# Fitting a helical minibinder to a CoA-binding protein

The surface covered by this binder lies across two helical stretches of its target, a CoA-binding domain-containing protein. Each stretch offers a tyrosine surrounded by a mix of nonpolar, polar and charged side chains. Two helices of an 83-residue minibinder rest against them.

Target sequence: MATQDEADKTAYEILSKYHVIAVVGCSRNEGKPSHDVPEYMQSAGYKIVPVNPSADTILGEKAYKSLLDIKFPVDVVDVFRPSPETPEIARQAVQIKAKVLWLQEGIFNDEAKKIAEDNGLLFIMNRCMMKEHYKLF

Starting binder: SLDEERRRLEREEKELIRGMIRLYPILVGYRQQAARLEAAGLGDSPAAKEYRAGAAEVMAKVDVLKARLAVVFARLEEIARLQ

The predicted pose of the binder on its target:
Amino acid sequence: MATQDEADKTAYEILSKYHVIAVVGCSRNEGKPSHDVPEYMQSAGYKIVPVNPSADTILGEKAYKSLLDIKFPVDVVDVFRPSPETPEIARQAVQIKAKVLWLQEGIFNDEAKKIAEDNGLLFIMNRCMMKEHYKLF
Amino acid sequence: SLDEERRRLEREEKELIRGMIRLYPILVGYRQQAARLEAAGLGDSPAAKEYRAGAAEVMAKVDVLKARLAVVFARLEEIARLQ
């Protein structure tokens, strides 16, 4: 059972320490959280690495077809995909040696949590990264 | 009505966030210039102090937006509980 205070401390630690964020399910479409949240984070100085198999460029950055195509270190895997897809995304986050798996607001998966934590990743689910950032920073 | 208030607050939230998106690159720019001077051993120079002061000024403007966002967010959460 994670308390709200513990989750706030974890979010603060993550966003203070890590700055390279791969966004799985990143969208080109303004108005969608999967576009607007990464846009906010980019404006605040984070490096956004979009992952979307259907796009070449998002937010002025090269979009990758999968996490596995990223050939440089990624700190945070930030997920805007349906909950049932997240265990596989967690496995890929482990494979690329990410430090954090963050499931955005409305996305819950206990299997993804177990995969991440058993492999030493910090884990957050059901929280909007943008909202955490402007509340804490 | 609560629906009308919710929609107004959601629009305001978006505008406040857009304001922060416009301000953050300026803040980051000042911080990067100060960091470059620090790395060059010039952290106590007048230029480094000016960049840090500029960063503080922009952050004060961001803080005004954040204070209003906190109020907007709290009310939106209250409205969600009432529905």

The binder's first helix covers target residues E39, Y40, S43 and A44 and reaches over to M130 and Y134. Its second helix meets target Y134 and F137.

All structures here, and all verdicts on whether binding rises, falls or holds, are computed rather than measured. Each round edits the working design, meaning the best binder so far.

## Round 1: I17V and F73E

Binder I17, on the first helix, touches target M130 and Y134, while F73, on the second, only grazes target K131, Y134 and K135. Does pairing I17V with F73E weaken or strengthen binding?

It strengthens predicted binding, and both edits enter the working design. V17 keeps only the M130 contact. E73 lies against Y134 and hydrogen-bonds to it, while binder E13 loses its bond to that tyrosine. Glutamate may suit the tyrosine's hydroxyl better than phenylalanine does, but neither edit can be credited alone.

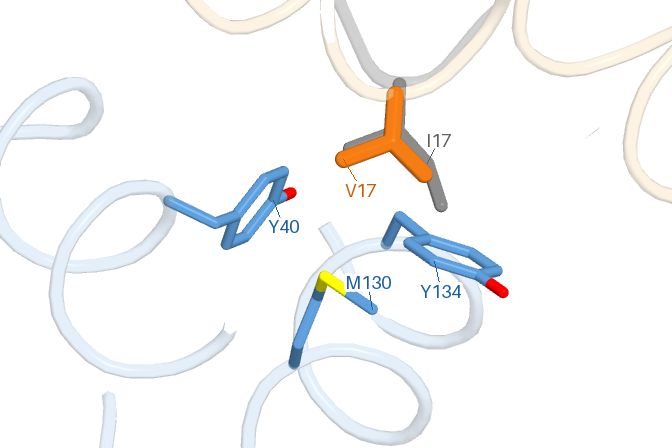
I17V beside target Y40, M130 and Y134, with the old side chain gray, the new one orange and target residues blue. Only one of the repeated predictions is pictured each time, with dashes for its possible hydrogen bonds; the text counts only contacts that most of the models share.

## Round 2: I21L

On the first helix, I21 nestles against target E39, Y40 and S43. True or false: I21L would cost some binding.

True, and the predicted loss is large, so I21 stays. Leucine still reaches E39 and Y40 but misses S43. The two side chains are isomers, which points to shape as the likely problem.

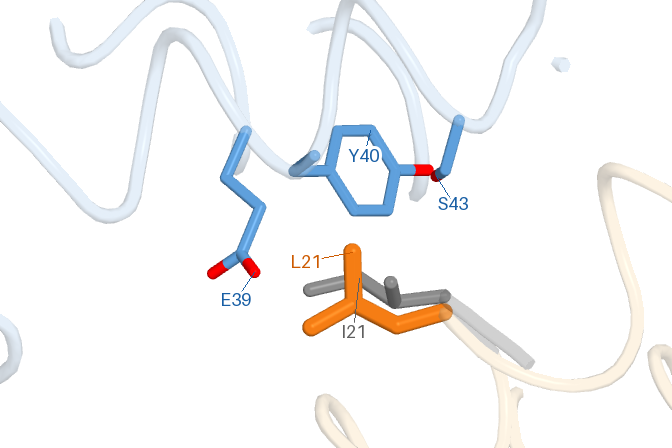
I21L beside target E39, Y40 and S43.

## Round 3: I21H and L69W

I21 meets target E39, Y40 and S43, and second-helix L69 leans on target Y134. If we make I21H and L69W, do we lose affinity?

Yes, predicted affinity falls sharply, and the pair is dropped. The variant cannot be placed reliably on the target, so there are no contacts to explain the loss.

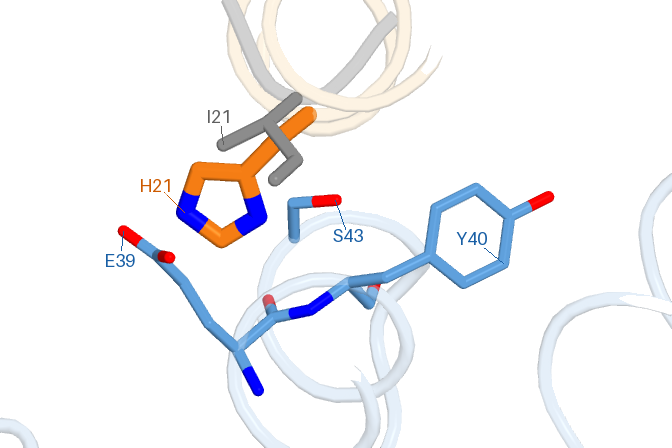
I21H laid onto the earlier design's pose, beside target E39, Y40 and S43.

## Round 4: I21V

I21V trims one carbon from the side chain touching target E39, Y40 and S43. Is complex formation favoured or disfavoured?

Neither; predicted binding is about the same, and the working design keeps I21. Valine preserves those contacts. Like isoleucine and unlike leucine, it branches at the beta carbon, next to the backbone, which may be the shape this site prefers.

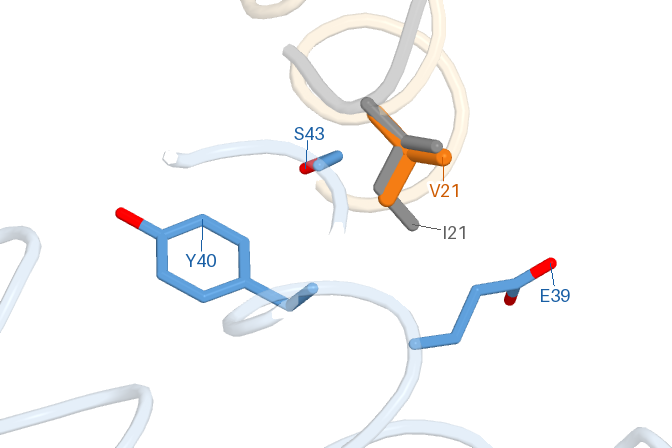
I21V beside target E39, Y40 and S43.

## Round 5: P25L

P25 sits within the first helix, against target S43. Does P25L weaken or strengthen binding?

It greatly weakens modelled binding, so proline stays. Leucine finds no lasting contact, and binder Y24 loses its hydrogen bond to target Y40. Contacts gained by binder E13 and K66, with target Y134 and F137 respectively, do not compensate. Proline often bends a helix, and that shape may help seat its neighbours.

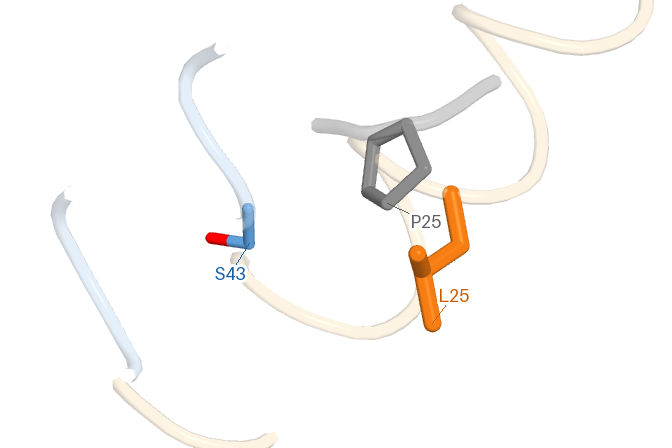
P25L beside target S43.

## Round 6: R18K and V28A

On the first helix, R18 forms a salt bridge with target E39, and V28 brushes target S43 and A44. True or false: R18K with V28A would cost some binding.

False; predicted binding is roughly retained, though the pair is not adopted. Neither new residue holds a steady contact. Binder P25 slips off target S43, while E73 gains contact with target K131. The salt bridge appears dispensable here.

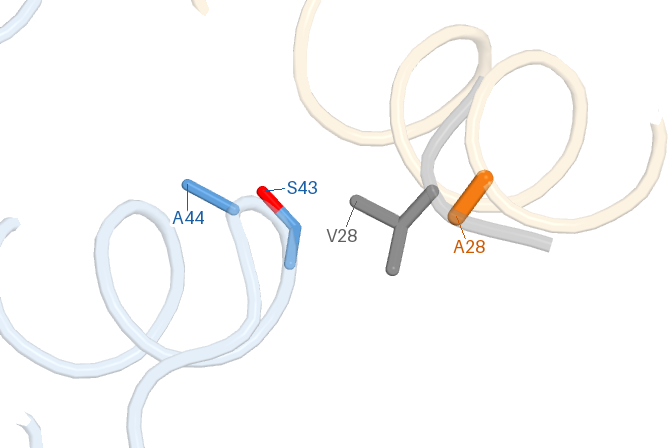
V28A beside target S43 and A44.

## Round 7: Y24N

First-helix Y24 hydrogen-bonds to target Y40 and spreads across Y40, S43 and A44. If we make Y24N, do we lose affinity?

No, predicted affinity rises substantially, and N24 joins the working design. Asparagine gives up Y40 and hydrogen-bonds to S43, while staying against S43 and A44. A compact amide probably fits over these small residues better than a bulky ring, even though it touches less of the target.

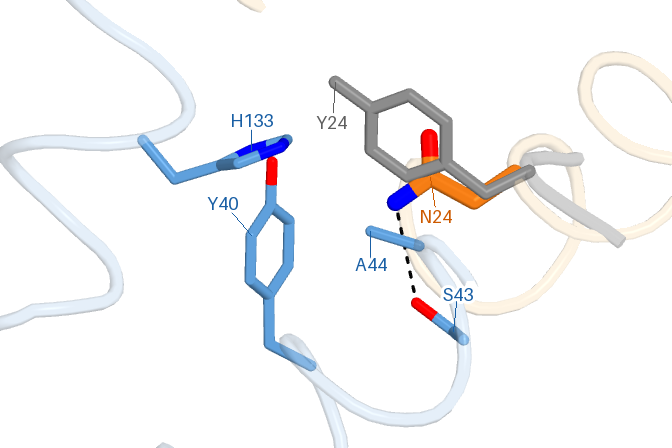
Y24N beside target Y40, S43, A44 and H133.

## Round 8: E73N

Binder E73 rests against target Y134 and hydrogen-bonds to it. Is complex formation favoured or disfavoured by E73N?

Neither; the prediction hardly moves, and E73 remains. Asparagine keeps the hydrogen bond without the packing, suggesting that a polar partner for Y134 is enough and the negative charge is optional.

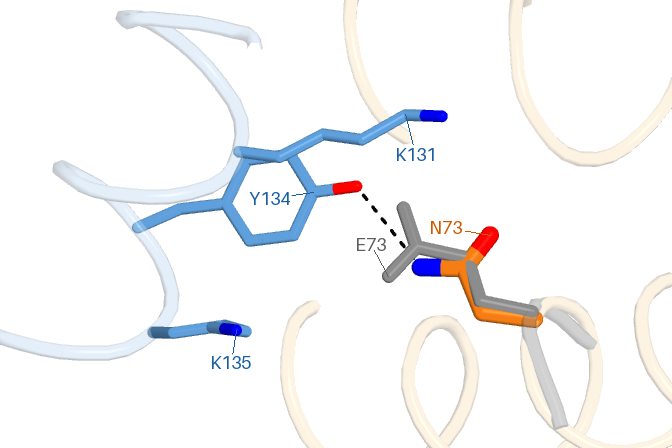
E73N beside target K131, Y134 and K135.

## Round 9: V28N and K66I

V28 now touches target A44. Second-helix K66 lies along target Y134 and hydrogen-bonds to the backbone of target F137. Do V28N and K66I together weaken or strengthen binding?

They weaken it severely in the model and are discarded. N28 bonds to the backbone of target S43, but binder P25 loses its S43 contact. I66 still touches Y134, but its side chain cannot hydrogen-bond to F137. Either disruption could be responsible.

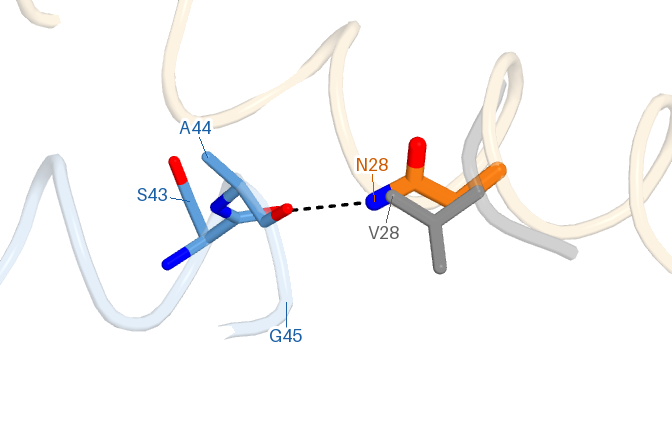
V28N beside target S43, A44 and G45.

## Round 10: I21R

I21R puts a positive charge where isoleucine meets target E39, Y40 and S43. True or false: this would cost some binding.

True; computed binding drops steeply, and the edit is rejected. Arginine keeps those neighbours and adds a salt bridge to E39, while binder K66 loses contact with target Y134. The charge pair apparently cannot replace the fit of a compact, beta-branched side chain.

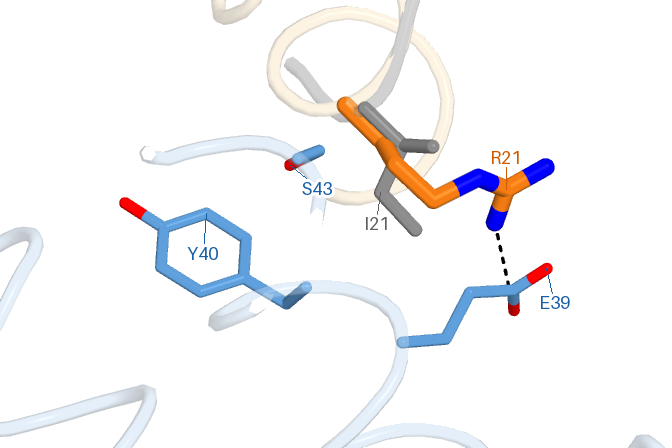
I21R beside target E39, Y40 and S43.

## Round 11: M20F

From the first helix, M20 spans target Y40 and Y134. If we make M20F, do we lose affinity?

Yes, predicted affinity falls, so methionine stays. Phenylalanine touches both tyrosines, but binder K66 comes away from Y134. A flexible chain may share this space more easily than a rigid ring.

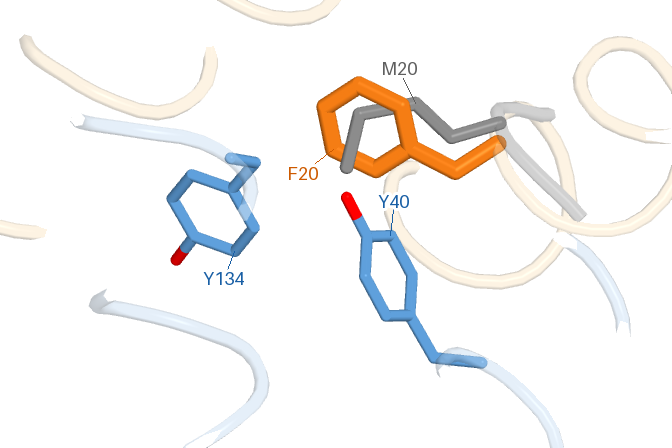
M20F beside target Y40 and Y134.

## Round 12: E13Q and N24Y

First-helix E13 only skims target K131 and Y134, while N24 bonds to target S43 and touches S43 and A44. Is complex formation favoured or disfavoured by E13Q with N24Y?

It is predicted to be disfavoured, and neither edit is kept. Q13 remains peripheral. Y24 trades the S43 hydrogen bond for one to target Y40 and extends to target H133. Given round 7, the tyrosine is the likelier cause.

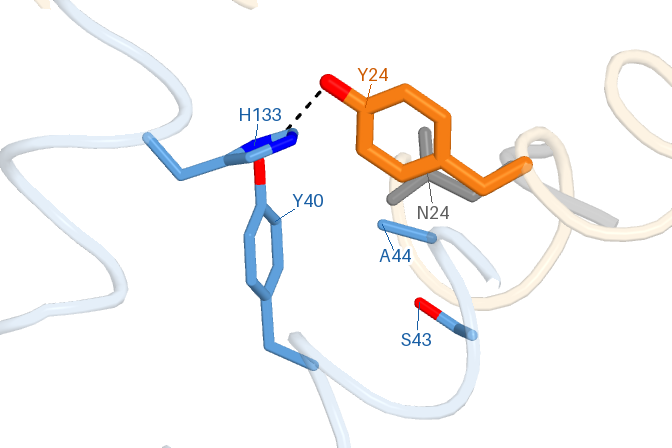
N24Y beside target Y40, S43, A44 and H133.

## Round 13: N24H

N24H replaces the amide lying over target S43 and A44 with a polar ring. Does it weaken or strengthen binding?

It weakens predicted binding, so N24 stays. Histidine keeps the S43 hydrogen bond and adds contact with target Y40, but binder P25 leaves S43. The bond alone seems insufficient, and small size probably matters too.

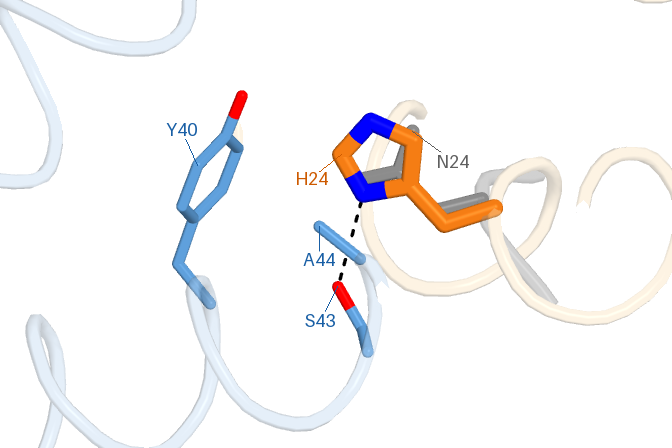
N24H beside target Y40, S43 and A44.

## Round 14: M20S and V28A

M20 bridges target Y40 and Y134, and V28 rests on target A44. True or false: M20S with V28A would cost some binding.

True, the modelled loss is large, and both are dropped. S20 reaches only Y40, and A28 has no stable partner. Binder K66 gains packing with target F137, and E73 a salt bridge with target K131, without rescuing the design. Losing methionine's reach is the likelier cause, since V28A was tolerated in round 6, though in a different setting.

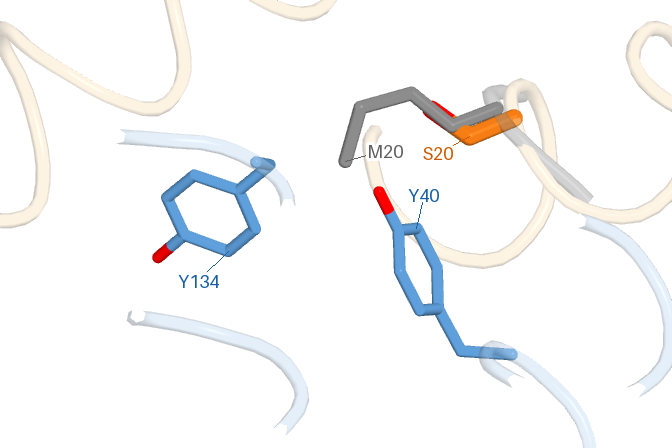
M20S beside target Y40 and Y134.

## Round 15: L69Y

Binder L69 presses against target Y134. If we make L69Y, do we lose affinity?

Yes, affinity is expected to fall, and leucine remains. Y69 touches target K131 as well as Y134, while binder E73 exchanges its packing against Y134 for contact and a salt bridge with K131. The larger ring may disturb the fit around Y134.

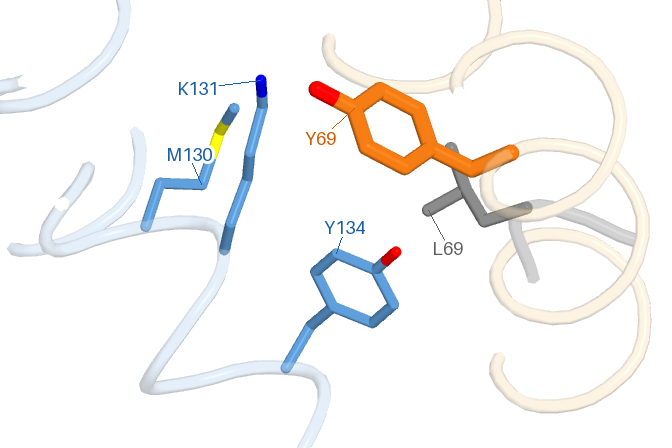
L69Y beside target M130, K131 and Y134.

## Round 16: E13D and L69F

E13 makes glancing contact with target K131 and Y134, and L69 sits against Y134. Is complex formation favoured or disfavoured by E13D with L69F?

It is strongly disfavoured in the prediction, so the working design stands. D13 has no steady contact, and F69 touches K131 and Y134. Binder E73 again pairs with K131, this time losing both its packing and its hydrogen bond with Y134. The echo of round 15 implicates the ring at 69, although E13D may contribute.

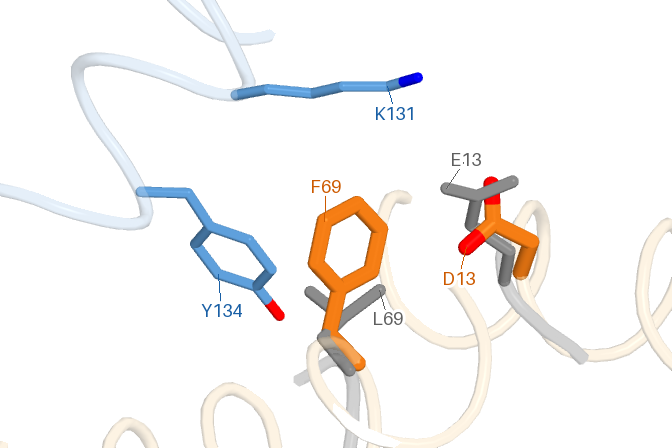
L69F and E13D beside target K131 and Y134.

## Round 17: V17W and K66W

V17 touches target M130, while K66 contacts target Y134 and the F137 backbone. Do V17W and K66W weaken or strengthen binding?

They greatly weaken predicted binding and are not kept. No trustworthy bound arrangement emerges, so crowding by the tryptophans is only a guess.

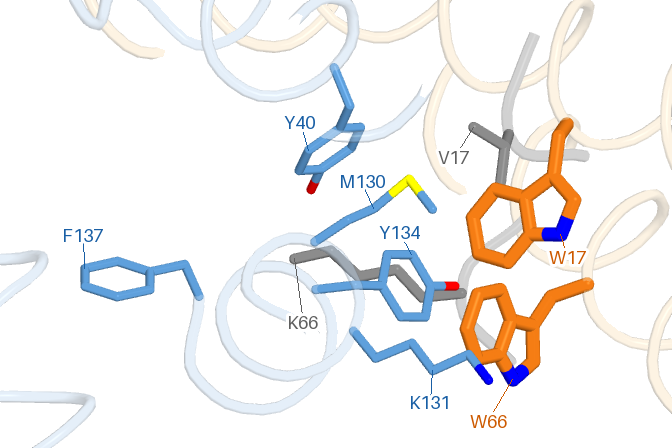
V17W and K66W beside target Y40, M130, K131, Y134 and F137.

## What this target wants

The best design is the one from round 7, carrying I17V, Y24N and F73E. It is predicted to bind far better than the start, and its interface is modelled with confidence.

Final binder: SLDEERRRLEREEKELVRGMIRLNPILVGYRQQAARLEAAGLGDSPAAKEYRAGAAEVMAKVDVLKARLAVVEARLEEIARLQ

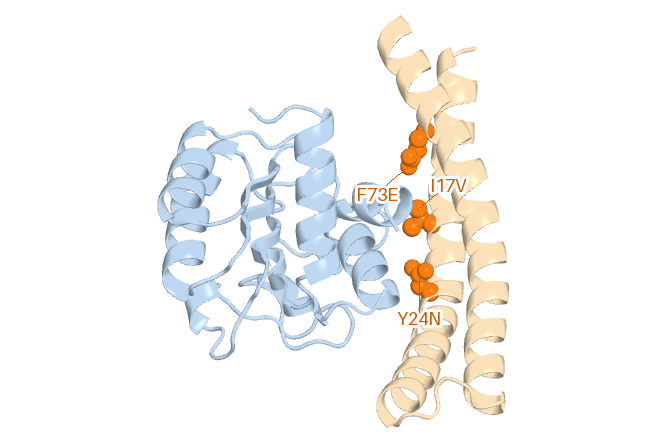
The final complex, with the target pale blue, the binder pale orange and side chains that differ from the start as orange spheres.

On the binder's first helix, the predictions favour compact shapes: isoleucine or valine at 21 against target E39, Y40 and S43, asparagine at 24 bonding to S43, and proline at 25. Flexible M20 spans the target's two tyrosines. Valines at 17 and 28 cover target M130 and A44, though neither position was tested alone.

On the second helix, they favour surrounding target Y134 with leucine at 69, a hydrogen-bonding glutamate or asparagine at 73, and probably lysine at 66, which also reaches the target's F137 backbone.

The predictions argue against aromatic rings at binder positions 20, 24 and 69, leucine or arginine at 21, and leucine at 25. New salt bridges to target E39 or K131 do not make up for a disturbed fit in these models.